Researcher: This site pairs greasy methionine, leucine and aromatic side chains with exposed backbone and a few charges, so a binder has to cover the former without stranding the latter. The target is an antitoxin Xre/MbcA/ParS toxin-binding domain-containing protein from Rubrivivax.

The target sequence, possibly a single domain, is MLQRLDALSPLQTVTLVKTGVRAGWVPPLASSLGMSRDRLYATLGLPRATMERRLAKDEPLSAEQSSRVLGIARLIGQVQAMLDESGTPAGFDAGAWVGRWLGEPVPALGGRCPAELMDTAEGQMLVANLLARAQSGAYA

The starting minibinder, 71 residues long, is MSKEARRELFQLLMKFFTTGDEDAARRFMELYDEVKPDADDSDRKKLNHLYEFFMNVVKLYREALEEEEEQ

Predicted structure:
Amino acid sequence: MLQRLDALSPLQTVTLVKTGVRAGWVPPLASSLGMSRDRLYATLGLPRATMERRLAKDEPLSAEQSSRVLGIARLIGQVQAMLDESGTPAGFDAGAWVGRWLGEPVPALGGRCPAELMDTAEGQMLVANLLARAQSGAYA
Amino acid sequence: MSKEARRELFQLLMKFFTTGDEDAARRFMELYDEVKPDADDSDRKKLNHLYEFFMNVVKLYREALEEEEEQ
Repeated sequence: MLQRLDALSPLQTVTLVKTGVRAGWVPPLASSLGMSRDRLYATLGLPRATMERRLAKDEPLSAEQSSRVLGIARLIGQVQAMLDESGTPAGFDAGAWVGRWLGEPVPALGGRCPAELMDTAEGQMLVANLLARAQSGAYA
Repeated sequence: MSKEARRELFQLLMKFFTTGDEDAARRFMELYDEVKPDADDSDRKKLNHLYEFFMNVVKLYREALEEEEEQ
């Protein structure tokens, strides 16, 4: 489940945002990041009551909610791609690393934690671009 | 070259990326220089990717420092 969300092409991402990410994907995503669902909602700026209601019924998320969820999943995919390119063996968990990294102050972000930026599309793009610079030396 | 060395190199790289910590960068280069001479062709390609990531992070922090000095 998680690898599909973190490996989507741009067109696949647009399609999934329009049809809606299934709310049932949220708990395994939170688990992969080492977060409670409440912490994940707060990080993404998503309303807890609405999200929990959709989760209870396994309903599709709204386009906005889906975009937020896919944006954090993309970060896991970026780290996994670096692991694959460097041939790093099993034992480095991309999801767990991202979850910890989101909470750490980063000098390249002026001392902000990346989590502070994940509640807007613009902020998510800045965080993804920071990872892309480490991977390829270019903006995503 | 051991799989454990590549994992440690990646861990040091990501610590340097997160923190800008020069100790992490120094430890990366020490381990890299230790393992590279004995790498076969396959391992050398993997090490080249790690080194490229490392140099991208060096550039990231060099540019940030230059911006602060210009202010």

Modeller: None of these binders has been made or tested; all structures and outcomes are computed. The binder meets the target through helices 1 and 3. Each design is compared with the best so far, the reference.

Researcher: Does F10M/F17L/L50A in the binder improve binding, or is it a liability?

Modeller: It's predicted to be a major liability, with no reliable placement on the target. In the reference, F10 lies against target M82, L83, T88 and F92; F17 against W97, W101, L130, L131 and A134; and L50 against S86. Trimming all three may remove too much nonpolar surface.

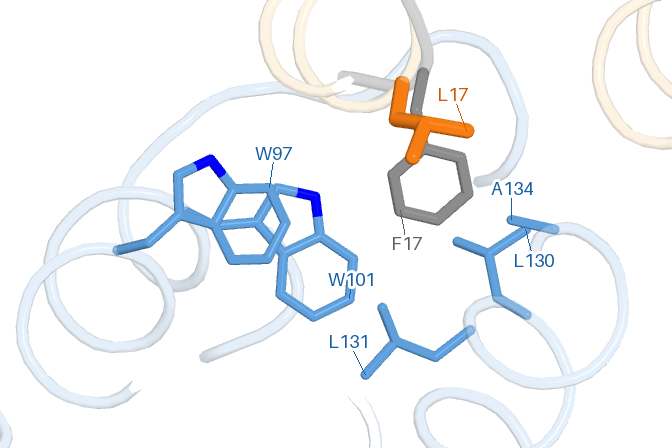
F17L overlaid on the reference pose near target W97, W101 and L130, with old side chains gray, new ones orange and target residues blue. In every panel, a dashed line is a polar contact in that particular model; some don't hold up in repeat predictions, and the text doesn't count them.

Researcher: Does Q11Y/K46P/L50R render the binder less effective?

Modeller: Yes, far less in the prediction, which finds no convincing complex. Q11 normally touches target F92, while K46 and L50 meet target S86. Proline could disrupt helix 3, though the other edits may share the blame.

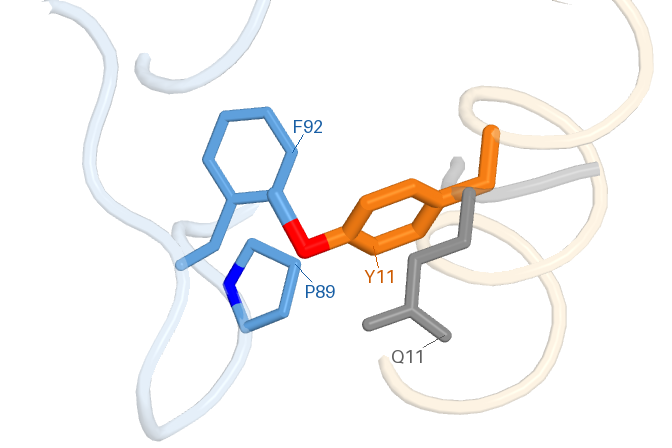
Q11Y beside target P89 and F92.

Researcher: If you tried F10V/L13K/L60Y, what would you anticipate?

Modeller: A steep predicted decline, without a dependable pose. Valine has less reach than F10, lysine puts charge where L13 grazes target M82, and tyrosine might crowd L60's place by target A108, L130 and R133.

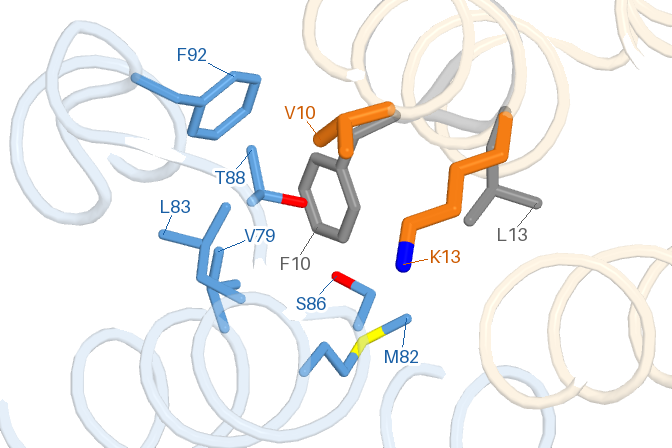
F10V/L13K overlaid on the reference pose near target M82, L83 and F92.

Researcher: Is binding enhanced by Q11R/F17M/F53L?

Modeller: No, it's predicted to be greatly diminished. M17 retains only target L131 and A134, L53 keeps Q135 but loses M82 and E85, and R11 hardly reaches F92. Binder M14 picks up target V79 and F92, apparently too little compensation.

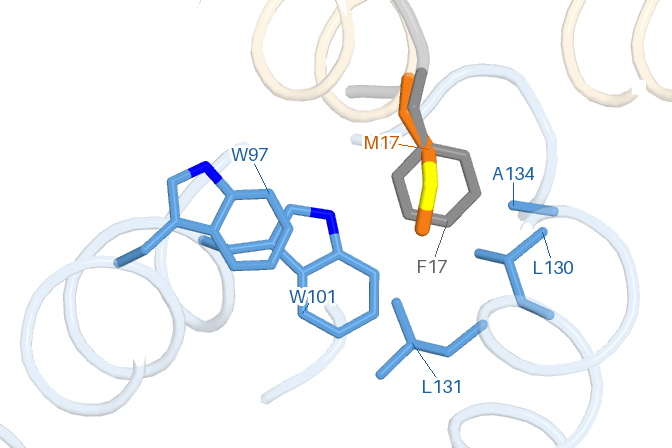
F17M among target W97, W101, L131 and A134.

Researcher: How does F17L/F53Y alter recognition of the target?

Modeller: Predicted recognition improves, making this the reference. Y53 still sits against target M82 and Q135, and adds hydrogen bonds to the M82 backbone and to E85. L17 keeps only target L130 and A134, while binder T18 gains a hydrogen bond to target W101, and F10 reaches target V79. Tyrosine plausibly suits this partly polar spot, but neither edit is isolated.

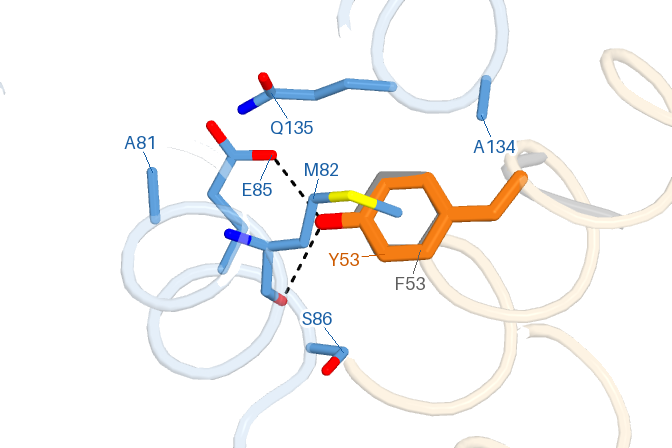
F53Y beside target M82, E85 and Q135.

Researcher: Weaker or stronger: the binder with L17S/N56A?

Modeller: Much weaker, as modelled, with no credible docking. Serine offers little to target L130 and A134, and alanine cannot make N56's side-chain hydrogen bond to the A134 backbone. Either loss could matter.

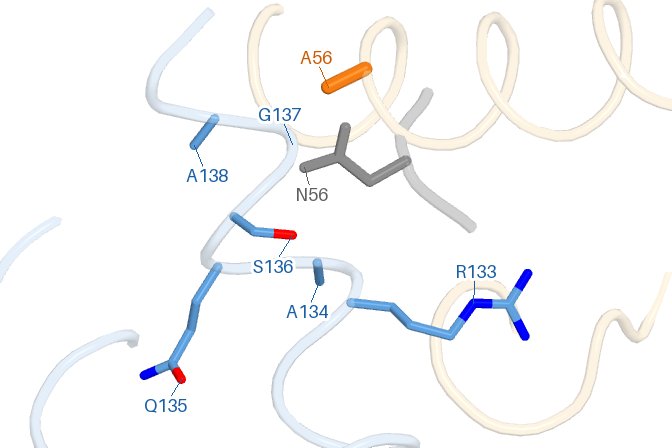
N56A near target A134 and G137.

Researcher: Does M14I/L17H/L60I help binding, or hurt it?

Modeller: It's expected to hurt badly, leaving the placement uncertain. Histidine brings polarity to L17's greasy site, and branched isoleucine may not reproduce M14's fit against target W97. L60I, beside target L130 and R133, can't be judged separately here.

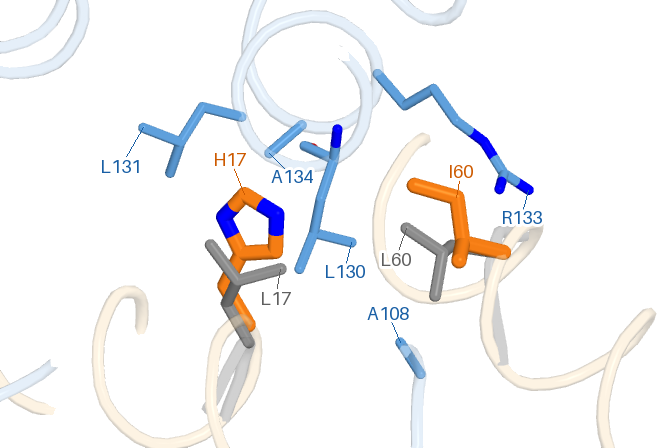
L17H/L60I overlaid on the reference pose near target L130, R133 and A134.

Researcher: Does K3L/Y53A/N56Y make the binder less effective?

Modeller: Yes, drastically so in the prediction, and no pose is trustworthy. K3 ordinarily rests on target P89. The likelier trouble is replacing both Y53 and N56, which hydrogen-bond to the target backbone.

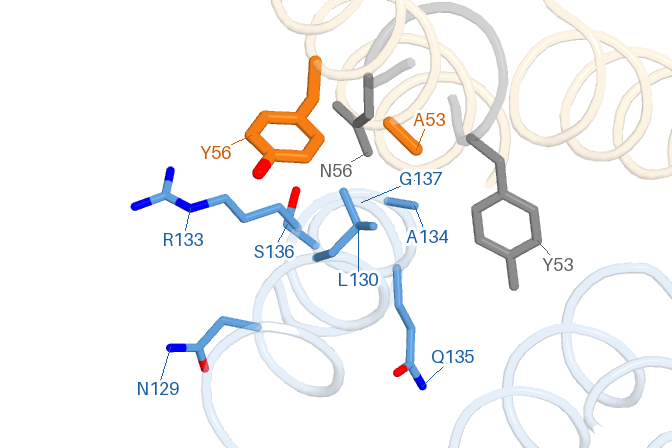
Y53A/N56Y near target A134, Q135 and G137.

Researcher: What would you anticipate from K3R/R7D/L60I?

Modeller: Essentially no predicted change, so the reference stays. R3 still touches target P89. D7 keeps P89 too, but gives up R7's contact with target G91 and hydrogen bond to the A90 backbone, suggesting that bond is dispensable. I60 adds target A134 to L130 and R133, while binder V57 loses A134.

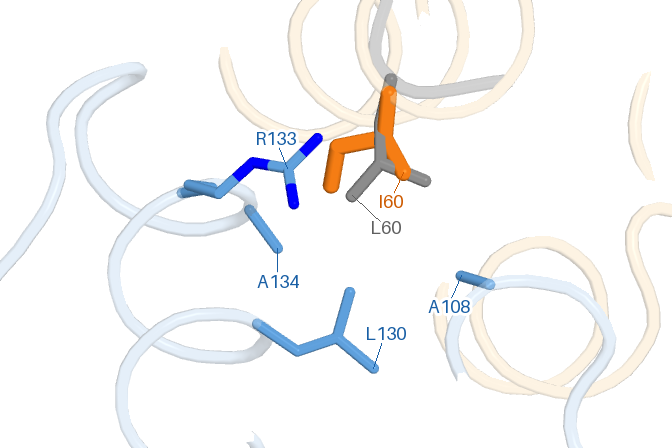
L60I beside target L130, R133 and A134.

Researcher: Does L50Q/V57L enhance binding?

Modeller: No, predicted binding is diminished. Q50 still meets target S86 and L57 still meets A134, but binder L17 loses A134 and F10 loses V79. Despite gains for binder R6 and M14, the larger L57 may unsettle the packing; the contacts don't establish a cause.

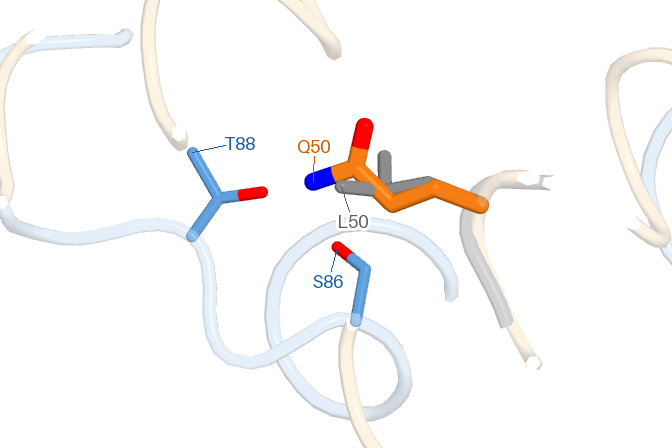
L50Q near target S86 and T88.

Researcher: How does M14R/L17F/N56P affect recognition?

Modeller: Modelled recognition worsens sharply, with no well-defined complex. Phenylalanine at 17 docks in the starting design, so suspicion falls on arginine's charge beside target W97, and on proline, which removes N56's hydrogen bond and may kink helix 3.

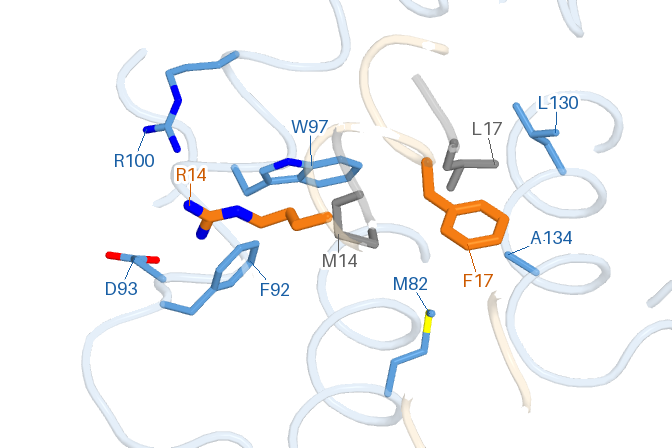
M14R/L17F overlaid on the reference pose near target W97, L130 and A134.

Researcher: Weaker or stronger with G20R/N56K?

Modeller: Far weaker by prediction, with no secure pose. Lysine may be too long to replace N56 at the target's A134 backbone, and brings positive charge near R133. G20 has no lasting target contact, but losing glycine could strain its loop.

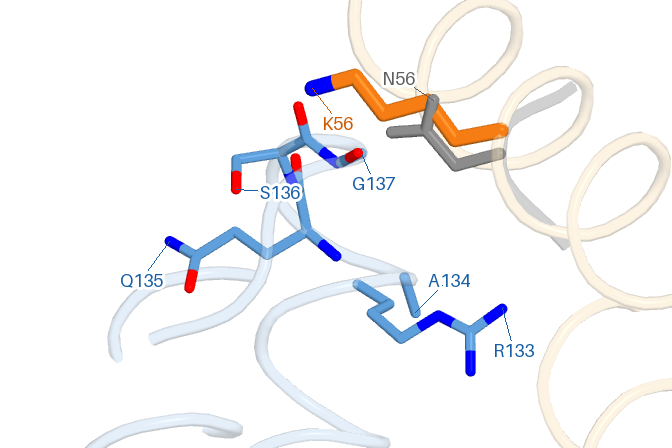
N56K overlaid on the reference pose near target R133, A134 and G137.

Researcher: Is R7L/K46R/L60I an improvement or a liability?

Modeller: It's a predicted improvement, and becomes the reference. L7 gives up target P89 and the A90 hydrogen bond, keeps G91 and gains F92, whose ring plausibly suits leucine. R46 retains target S86 and G87. I60 again adds target A134, while binder V57 loses it and F10 loses V79. L60I also appears in a neutral design, which points toward the other edits without proving their role.

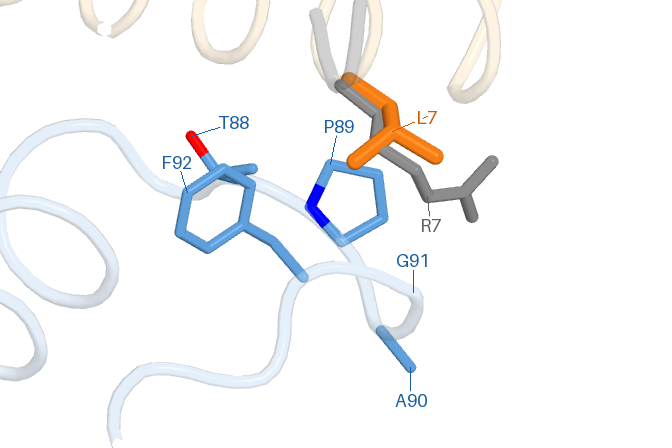
R7L beside target P89, G91 and F92.

Researcher: Is the binder less effective with K3R/F10Y/L13Y?

Modeller: Yes, much less in the model, which cannot place it reliably. K3R, by target P89, is tolerated in an earlier design. That suggests the tyrosines: one adds a hydroxyl to F10's largely nonpolar site, the other adds bulk near target M82.

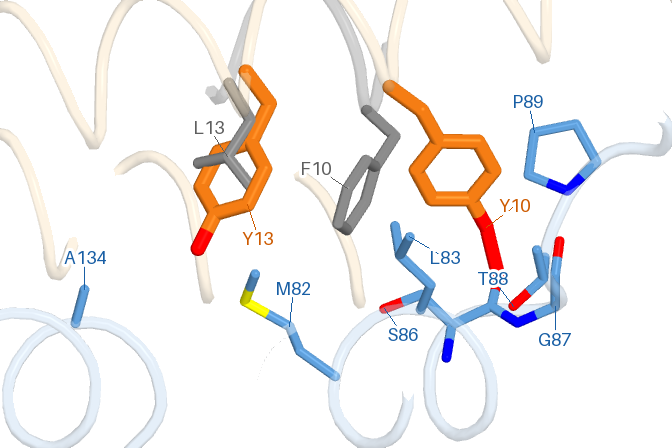
F10Y/L13Y near target M82, L83 and T88.

Researcher: What would you expect from T19S/L50I?

Modeller: Essentially unchanged predicted binding, so neither edit is kept. S19, like T19, only skims target P107. I50 has less contact with target S86 than L50, apparently at little cost.

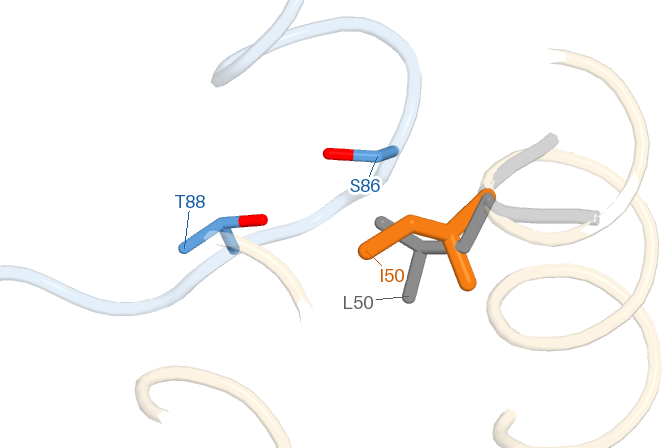
L50I near target S86 and T88.

Researcher: Is binding enhanced by Q11K/H49K?

Modeller: No, it's essentially unaltered in the prediction, and the reference stands. K11 still lies on target F92 and K49 on E85 and S86, while binder Y53 gains S86. Despite their opposite charges, K49 and E85 show no salt bridge.

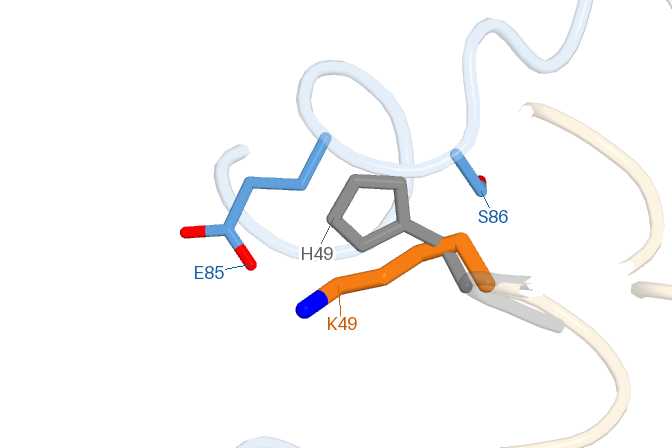
H49K beside target E85 and S86.

Researcher: How does K3L/F10Y/T19D change recognition?

Modeller: Predicted recognition worsens. L3 keeps target P89, Y10 keeps F10's partners, and D19 still only brushes P107, but binder T18 loses its hydrogen bond to target W101. Tyrosine can therefore dock at 10, making L13Y the stronger suspect in the earlier lost pose. Here the cost might come from its hydroxyl or from charge next to T18.

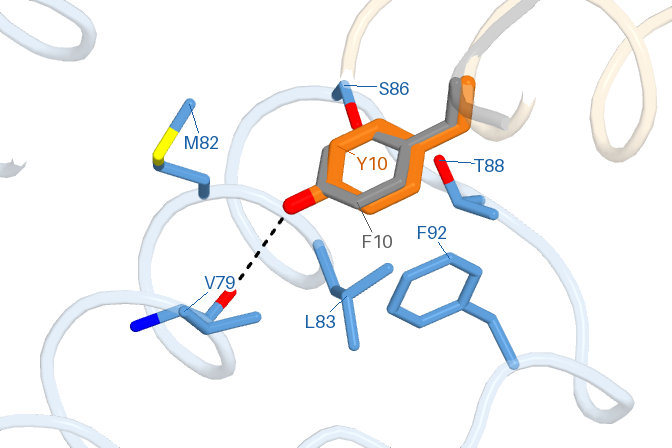
F10Y among target M82, L83, T88 and F92.

Researcher: Which design is best overall?

Modeller: The one carrying R7L/F17L/K46R/F53Y/L60I, with a confidently modelled interface and better predicted binding than the start.

Its sequence is MSKEARLELFQLLMKFLTTGDEDAARRFMELYDEVKPDADDSDRKRLNHLYEYFMNVVKIYREALEEEEEQ

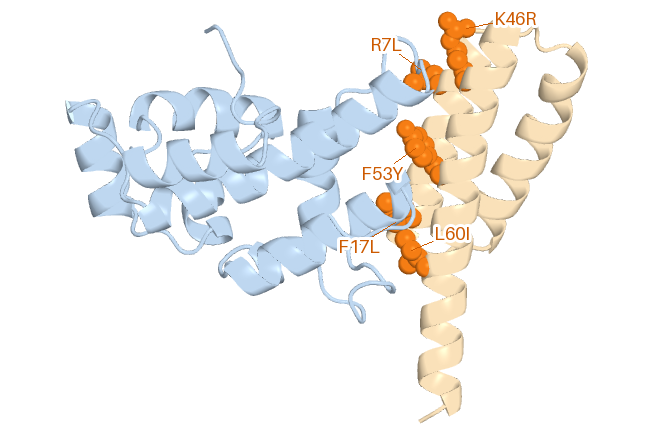
The final complex, with the target pale blue, the binder pale orange and side chains differing from the start as orange spheres.

Researcher: What does this target want from a binder?

Modeller: The predictions favor a nonpolar face on helix 1: L7, F10 and M14 around target F92, with F10 also covering M82 and L83, M14 touching W97, and L17 meeting L130 and A134. Alongside it, binder R6 hydrogen-bonds to the target's G87 backbone and T18 to W101.

On helix 3, they favor well-placed polar groups: Y53 for the target's M82 backbone and E85, N56 for the A134 backbone, and E63 for a salt bridge with R133. Leucine or isoleucine at 60 covers target L130, and Y61 covers P107 and A108. Binder positions 3, 11, 19, 49 and 50 accept some substitutions.

Since the edits come in groups, the warnings are inferences. The predictions argue against prolines in helix 3, charge or bulk at 13, charge at 14, serine or histidine at 17, shrinking Y53, and replacing F10 or N56.